# Designing an antibody Fv against a bacterial BON domain-containing protein

Target (residues written without a prefix): MDQSNDPADVEMTRKIRDAITSSEGLSVNARNVKVITQGGSVVLRGPVESEQEKQTIESIARNAAGGGRVDNQLEVAPGT

Starting Fv (heavy chain H:, light chain L:, each numbered sequentially): VH: DVQLQESGPSLVKPSQTLSLTCSVTGDSINSDMWSWIRKFPGNRLEYMGYVVPGGVKFYNPSLKSRISITRDTSKNQYYLDLNSVTTEDTATYYCANGSLVYWGQGTLVTVSA VL: DIVLTQSPATLSVTPGNSVSLSCRASQSVYRFLHWYQQKSHESPRLLIKYASRLESGIPSRFRGRGRGTRFRLSINSVETEDFGMYFCQQDDKPPLTFGGGTKLEIK

Every structure and binding verdict here comes from computation, not from experiment.

## H:Y50M

Q: H:Y50, in CDR-H2, hydrogen-bonds to S23 in a target loop. Is the H:Y50M mutant predicted to bind worse than the starting design?

A: Yes, it is worse, and the starting design remains the current lead. The mutant cannot be placed with confidence. Methionine lacks both ring and hydroxyl, and either loss could matter.

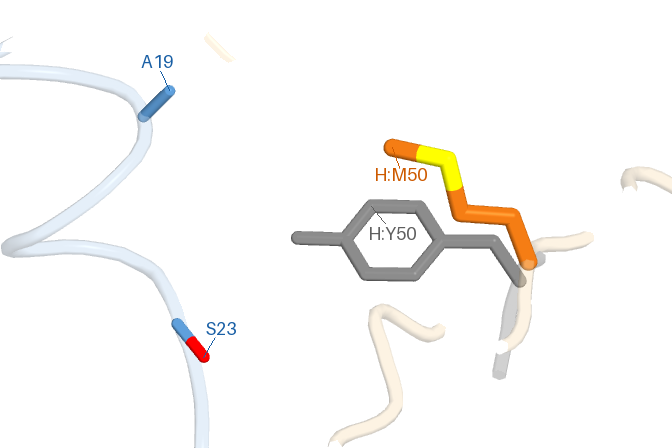
H:Y50M beside target A19 and S23, with the old side chain gray, the new one orange and target residues blue. In every panel, a dashed line is a polar contact in that particular model; the description keeps to bonds found in a majority of the models.

## H:K57R

Q: H:K57, in CDR-H2, shares a backbone-to-backbone hydrogen bond with target E24. H:K57R: keep or toss?

A: Keep; predicted binding improves, making this the current lead. Arginine retains the bond and also rests against E24, although L:Y30 loses contact with R14. Its broad, positive tip probably suits the acidic neighbor.

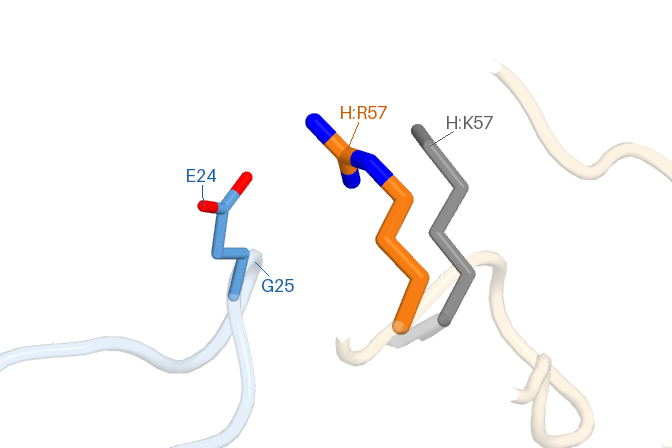
H:K57R near target E24 and G25.

## L:P95E

Q: L:P95, in CDR-L3, has no lasting contact with the target. Does L:P95E leave predicted affinity intact?

A: It actually increases it, so the change is carried forward. Glutamate makes no consistent contact either, leaving the gain unexplained.

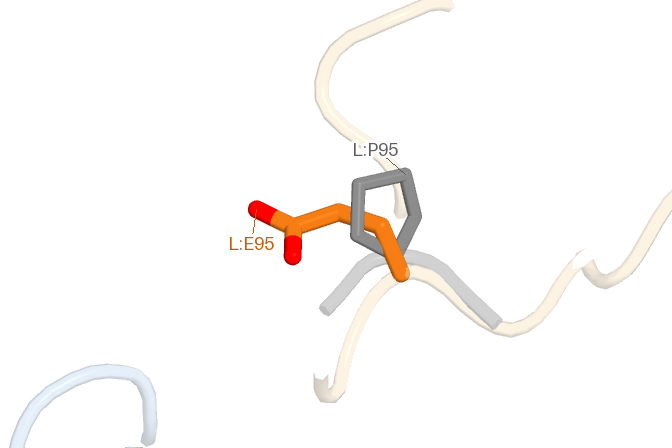
L:P95E, with no target residue close enough to draw.

## H:V56R

Q: H:V56, in CDR-H2, nestles against the target's loop residues G25 and L26 and helical T56. If H:V56R were made, would modelled binding suffer?

A: Yes, severely, and the change is dropped. No reliable binding arrangement emerges. A long, charged side chain probably fits poorly where a compact, nonpolar one sat.

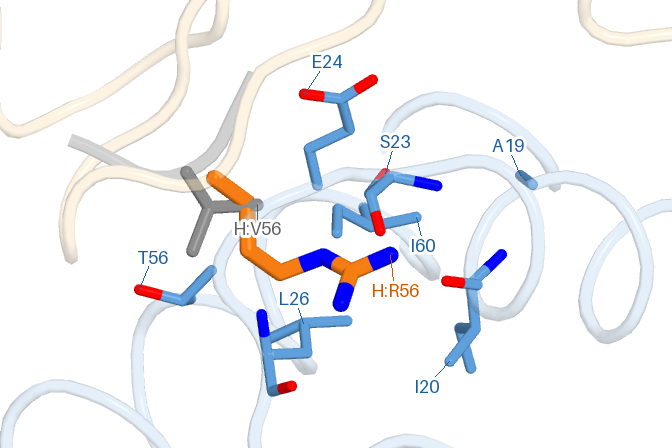
H:V56R laid onto the earlier design's pose, near target S23, E24, L26, T56 and I60.

## H:Y59S

Q: H:Y59, in CDR-H2, makes no regular contact with the target. Can you tell me if H:Y59S compromises predicted binding?

A: No, binding is about the same, and the current lead stands. Serine also stays clear of the target, while H:M33 loses contact with I60. The ring seems to contribute little.

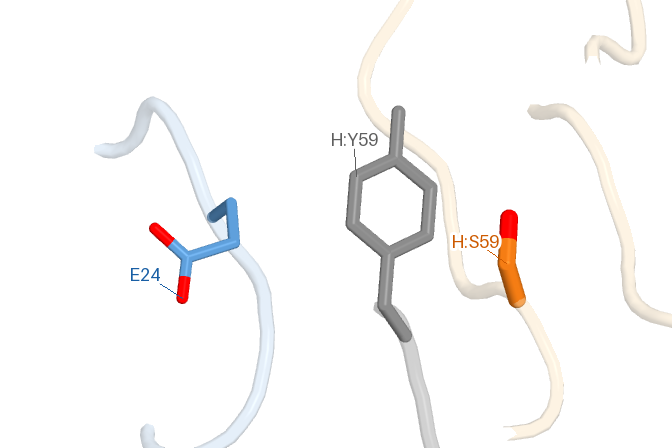
H:Y59S near target E24.

## L:F32I

Q: L:F32, in CDR-L1, lies against E11, M12 and K15 on a target helix. Is the L:F32I mutant expected to bind worse than the current lead?

A: Yes, far worse, so phenylalanine stays. The model is unsure where this mutant sits. Isoleucine is hydrophobic too, but its branched shape probably cannot cover the helix as a flat ring does.

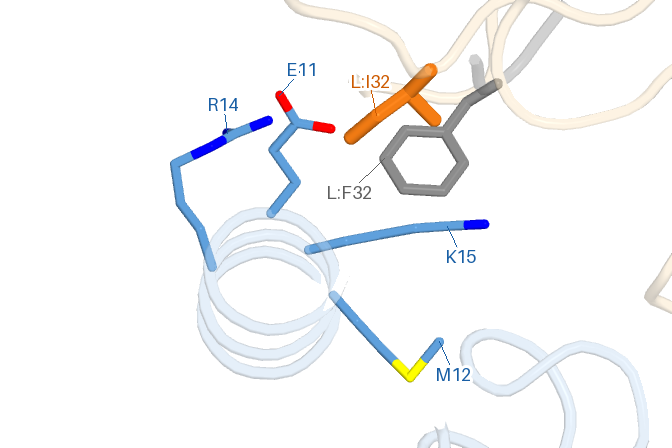
L:F32I beside target E11, M12, R14 and K15.

## H:R57K

Q: H:R57 holds the backbone hydrogen bond to target E24. H:R57K, restoring lysine: keep or toss?

A: Toss; predicted binding worsens. The backbone bond survives, H:V56 gains contact with S23, and H:K64 forms a salt bridge with E24. These contacts do not explain the drop, but both directions of the swap favor arginine.

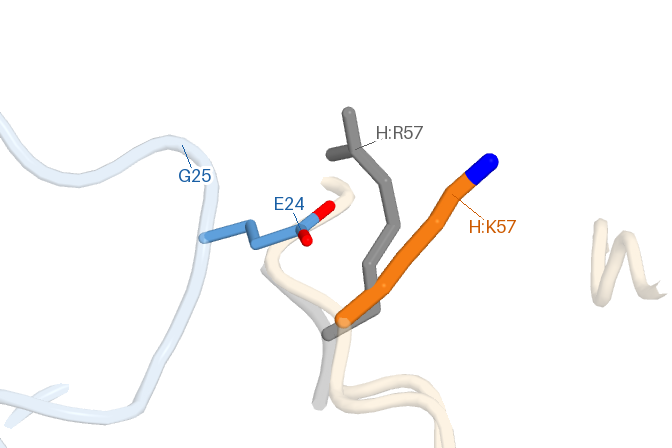
H:R57K near target E24 and G25.

## L:K93N

Q: L:K93, in CDR-L3, forms a salt bridge with target D18 but sits near the like-charged R14. Does L:K93N leave computed affinity intact?

A: Yes, roughly intact, and the current lead is unchanged. Asparagine makes no lasting target contact, while H:V56 picks up S23. Losing an attraction and a repulsion together may even out.

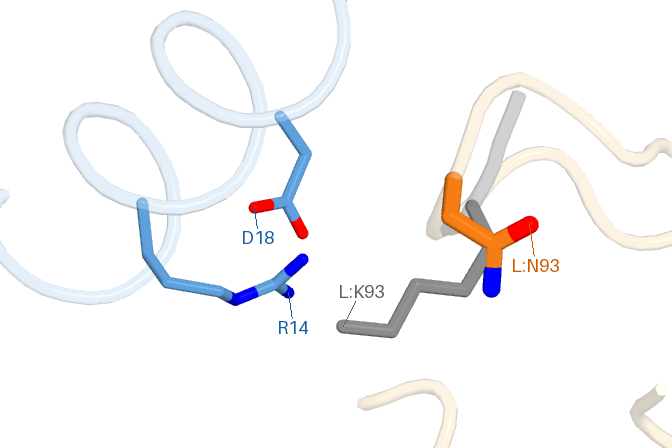
L:K93N near target R14 and D18.

## H:V56M

Q: H:V56 still touches target G25, L26 and T56. If H:V56M were made, would predicted binding suffer?

A: Yes, it would, so valine stays. Methionine reaches the same residues, but H:M33 loses I60. The longer side chain may nudge the neighboring surfaces apart, suggesting that being nonpolar is not enough.

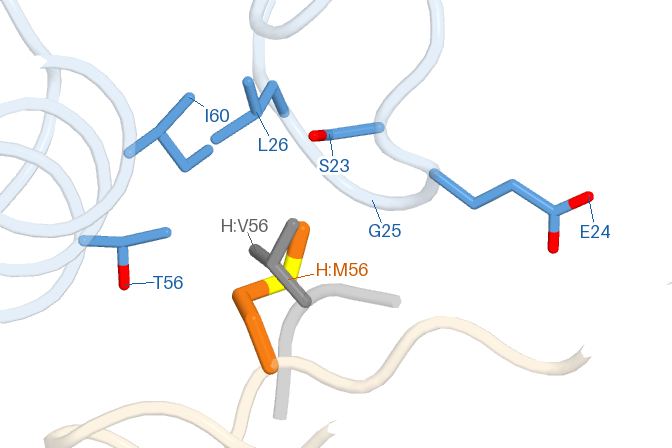
H:V56M among target G25, L26, T56 and I60.

## L:R53K

Q: L:R53, in CDR-L2, only grazes target loop residue G66. Can you tell me if L:R53K compromises modelled binding?

A: It doesn't; it strengthens it, and the mutant becomes the current lead. Lysine keeps the positive charge but has no persistent target contact, so the contacts offer no clear reason.

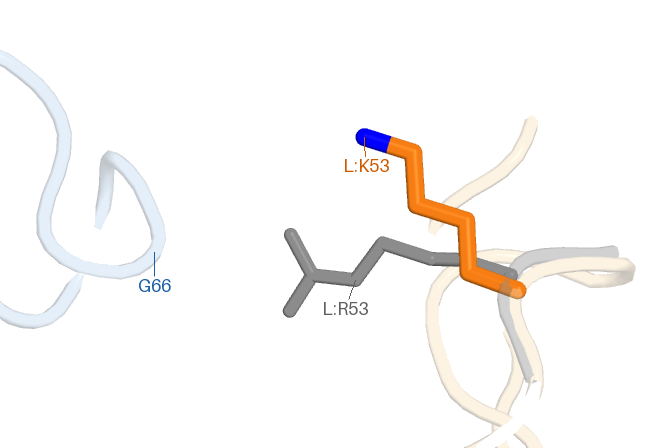
L:R53K near target G66.

## L:F32Y

Q: In the current lead, L:F32 rests on target M12 and K15. Is the L:F32Y mutant predicted to bind worse?

A: No, it is about equivalent, and phenylalanine is retained. Tyrosine touches K15 but not M12, and framework residue L:R67 gains a salt bridge with E11. Given the isoleucine result, the aromatic ring appears to be what matters.

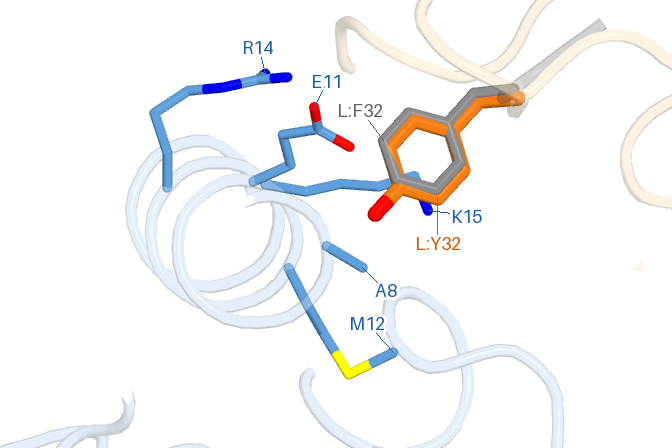
L:F32Y beside target A8, E11, M12, R14 and K15.

## H:V56L

Q: H:V56 spans target G25, L26 and T56. H:V56L: keep or toss?

A: Toss; predicted binding worsens sharply. Leucine retains only T56. The hydrogen bonds from H:Y50 to S23 and H:R57 to E24 disappear, as does the contact of H:V52 with I60, while H:P53 gains Q55 and L:Y30 regains R14.

Leucine seems to pry CDR-H2 away from the target loop. All three larger replacements fare worse than valine, which suggests a tight space; flexible methionine may adapt to it better than leucine.

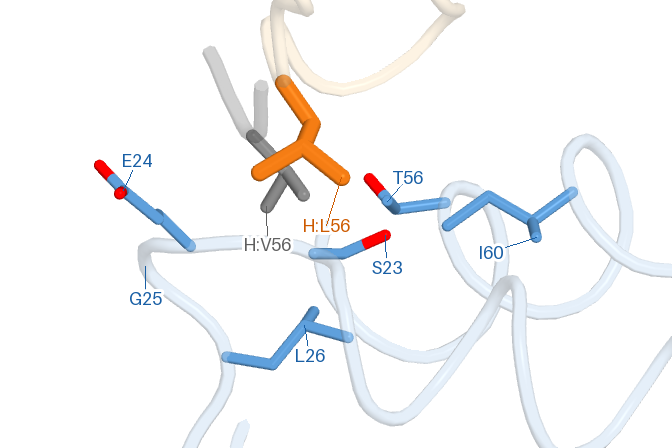
H:V56L near target S23, E24, G25, L26 and T56.

## H:P53L

Q: H:P53, in CDR-H2, hydrogen-bonds through its backbone to target T56. Does H:P53L leave expected affinity intact?

A: Affinity actually rises in the prediction, giving a new current lead. Leucine preserves the bond and adds contact with Q52, though H:V52 loses I60. Its longer side chain probably helps by covering more of the target helix.

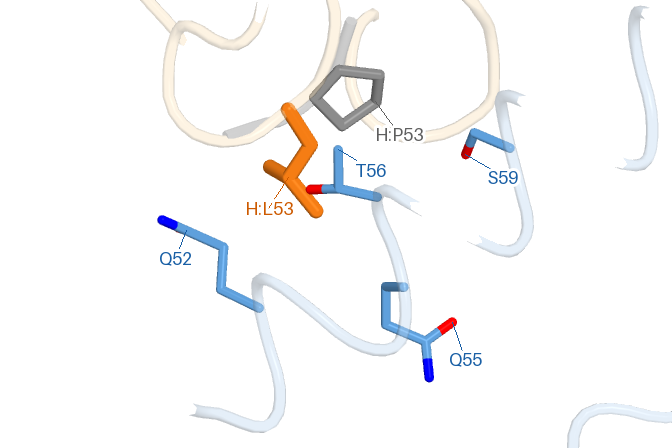
H:P53L beside target Q52, Q55, T56 and S59.

## L:Y30E

Q: L:Y30, in CDR-L1, leans on target E11. If L:Y30E were made, would computed binding suffer?

A: No, it would hold about steady, and the change is not adopted. Glutamate still touches E11 despite their matching charges, so this position seems undemanding.

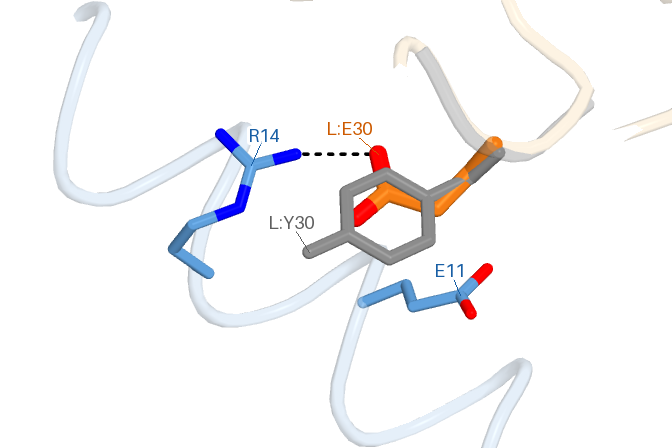
L:Y30E near target E11 and R14.

## L:K93R

Q: L:K93 pairs with target D18 in a salt bridge. Can you tell me if L:K93R compromises predicted binding?

A: No, binding is essentially intact, and lysine stays. Arginine loses the bridge and lies close to the positive R14. As with asparagine, the bridge appears dispensable.

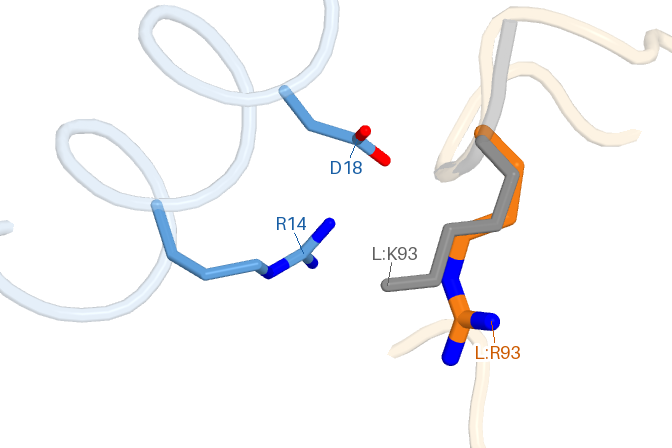
L:K93R near target R14 and D18.

## H:M33L

Q: H:M33, in CDR-H1, lies along S59, I60 and N63 on a target helix. Is the H:M33L mutant expected to bind worse than the current lead?

A: No, it is about equivalent, so methionine remains. Leucine keeps S59 and N63 but gives up I60, which H:V52 now touches. That handover may explain the even result.

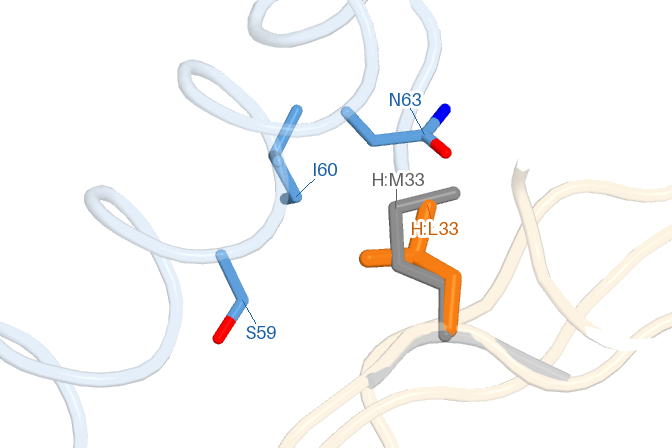
H:M33L beside target S59, I60 and N63.

## What this target wants from a binder

The best design carries H:P53L, H:K57R, L:R53K and L:P95E. It is predicted to bind far better than the starting design, with a confidently modelled interface.

Final sequence: VH: DVQLQESGPSLVKPSQTLSLTCSVTGDSINSDMWSWIRKFPGNRLEYMGYVVLGGVRFYNPSLKSRISITRDTSKNQYYLDLNSVTTEDTATYYCANGSLVYWGQGTLVTVSA VL: DIVLTQSPATLSVTPGNSVSLSCRASQSVYRFLHWYQQKSHESPRLLIKYASKLESGIPSRFRGRGRGTRFRLSINSVETEDFGMYFCQQDDKPELTFGGGTKLEIK

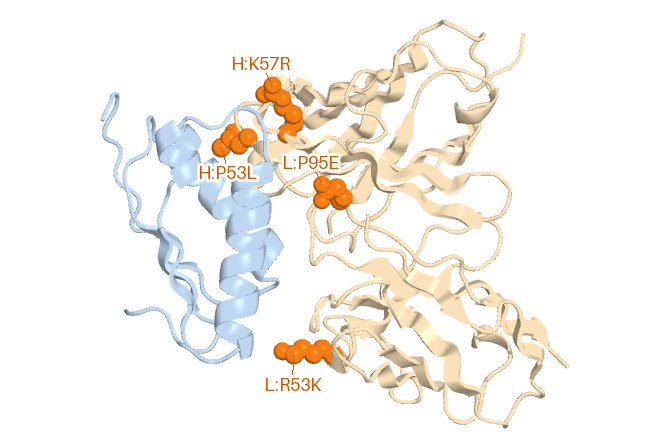
The final complex, with the target pale blue, the binder pale orange and side chains that differ from the start as orange spheres.

The predictions favor a close fit of CDR-H2 against the target's S23–L26 loop and the helix around T56. That means tyrosine at H:50 to hydrogen-bond with S23, compact valine at H:56, and leucine at H:53 to reach Q52. Arginine is preferred at H:57, where the final model shows both a backbone bond and a salt bridge to E24. Nearby, nonpolar methionine or leucine serves at H:33.

On the helix bearing E11 and K15, the predictions favor an aromatic ring at L:32. Salt bridges surround it, from L:R31 and L:R67 to E11 and from L:D91 to K15, though those residues are not varied here. L:E95 and L:K53 are also favored, for reasons the contacts do not reveal, while H:59, L:30 and L:93 tolerate the changes tried.

The computed results argue against enlarging H:56, replacing H:Y50 with methionine, returning H:57 to lysine, or trading the L:32 ring for a branched aliphatic side chain.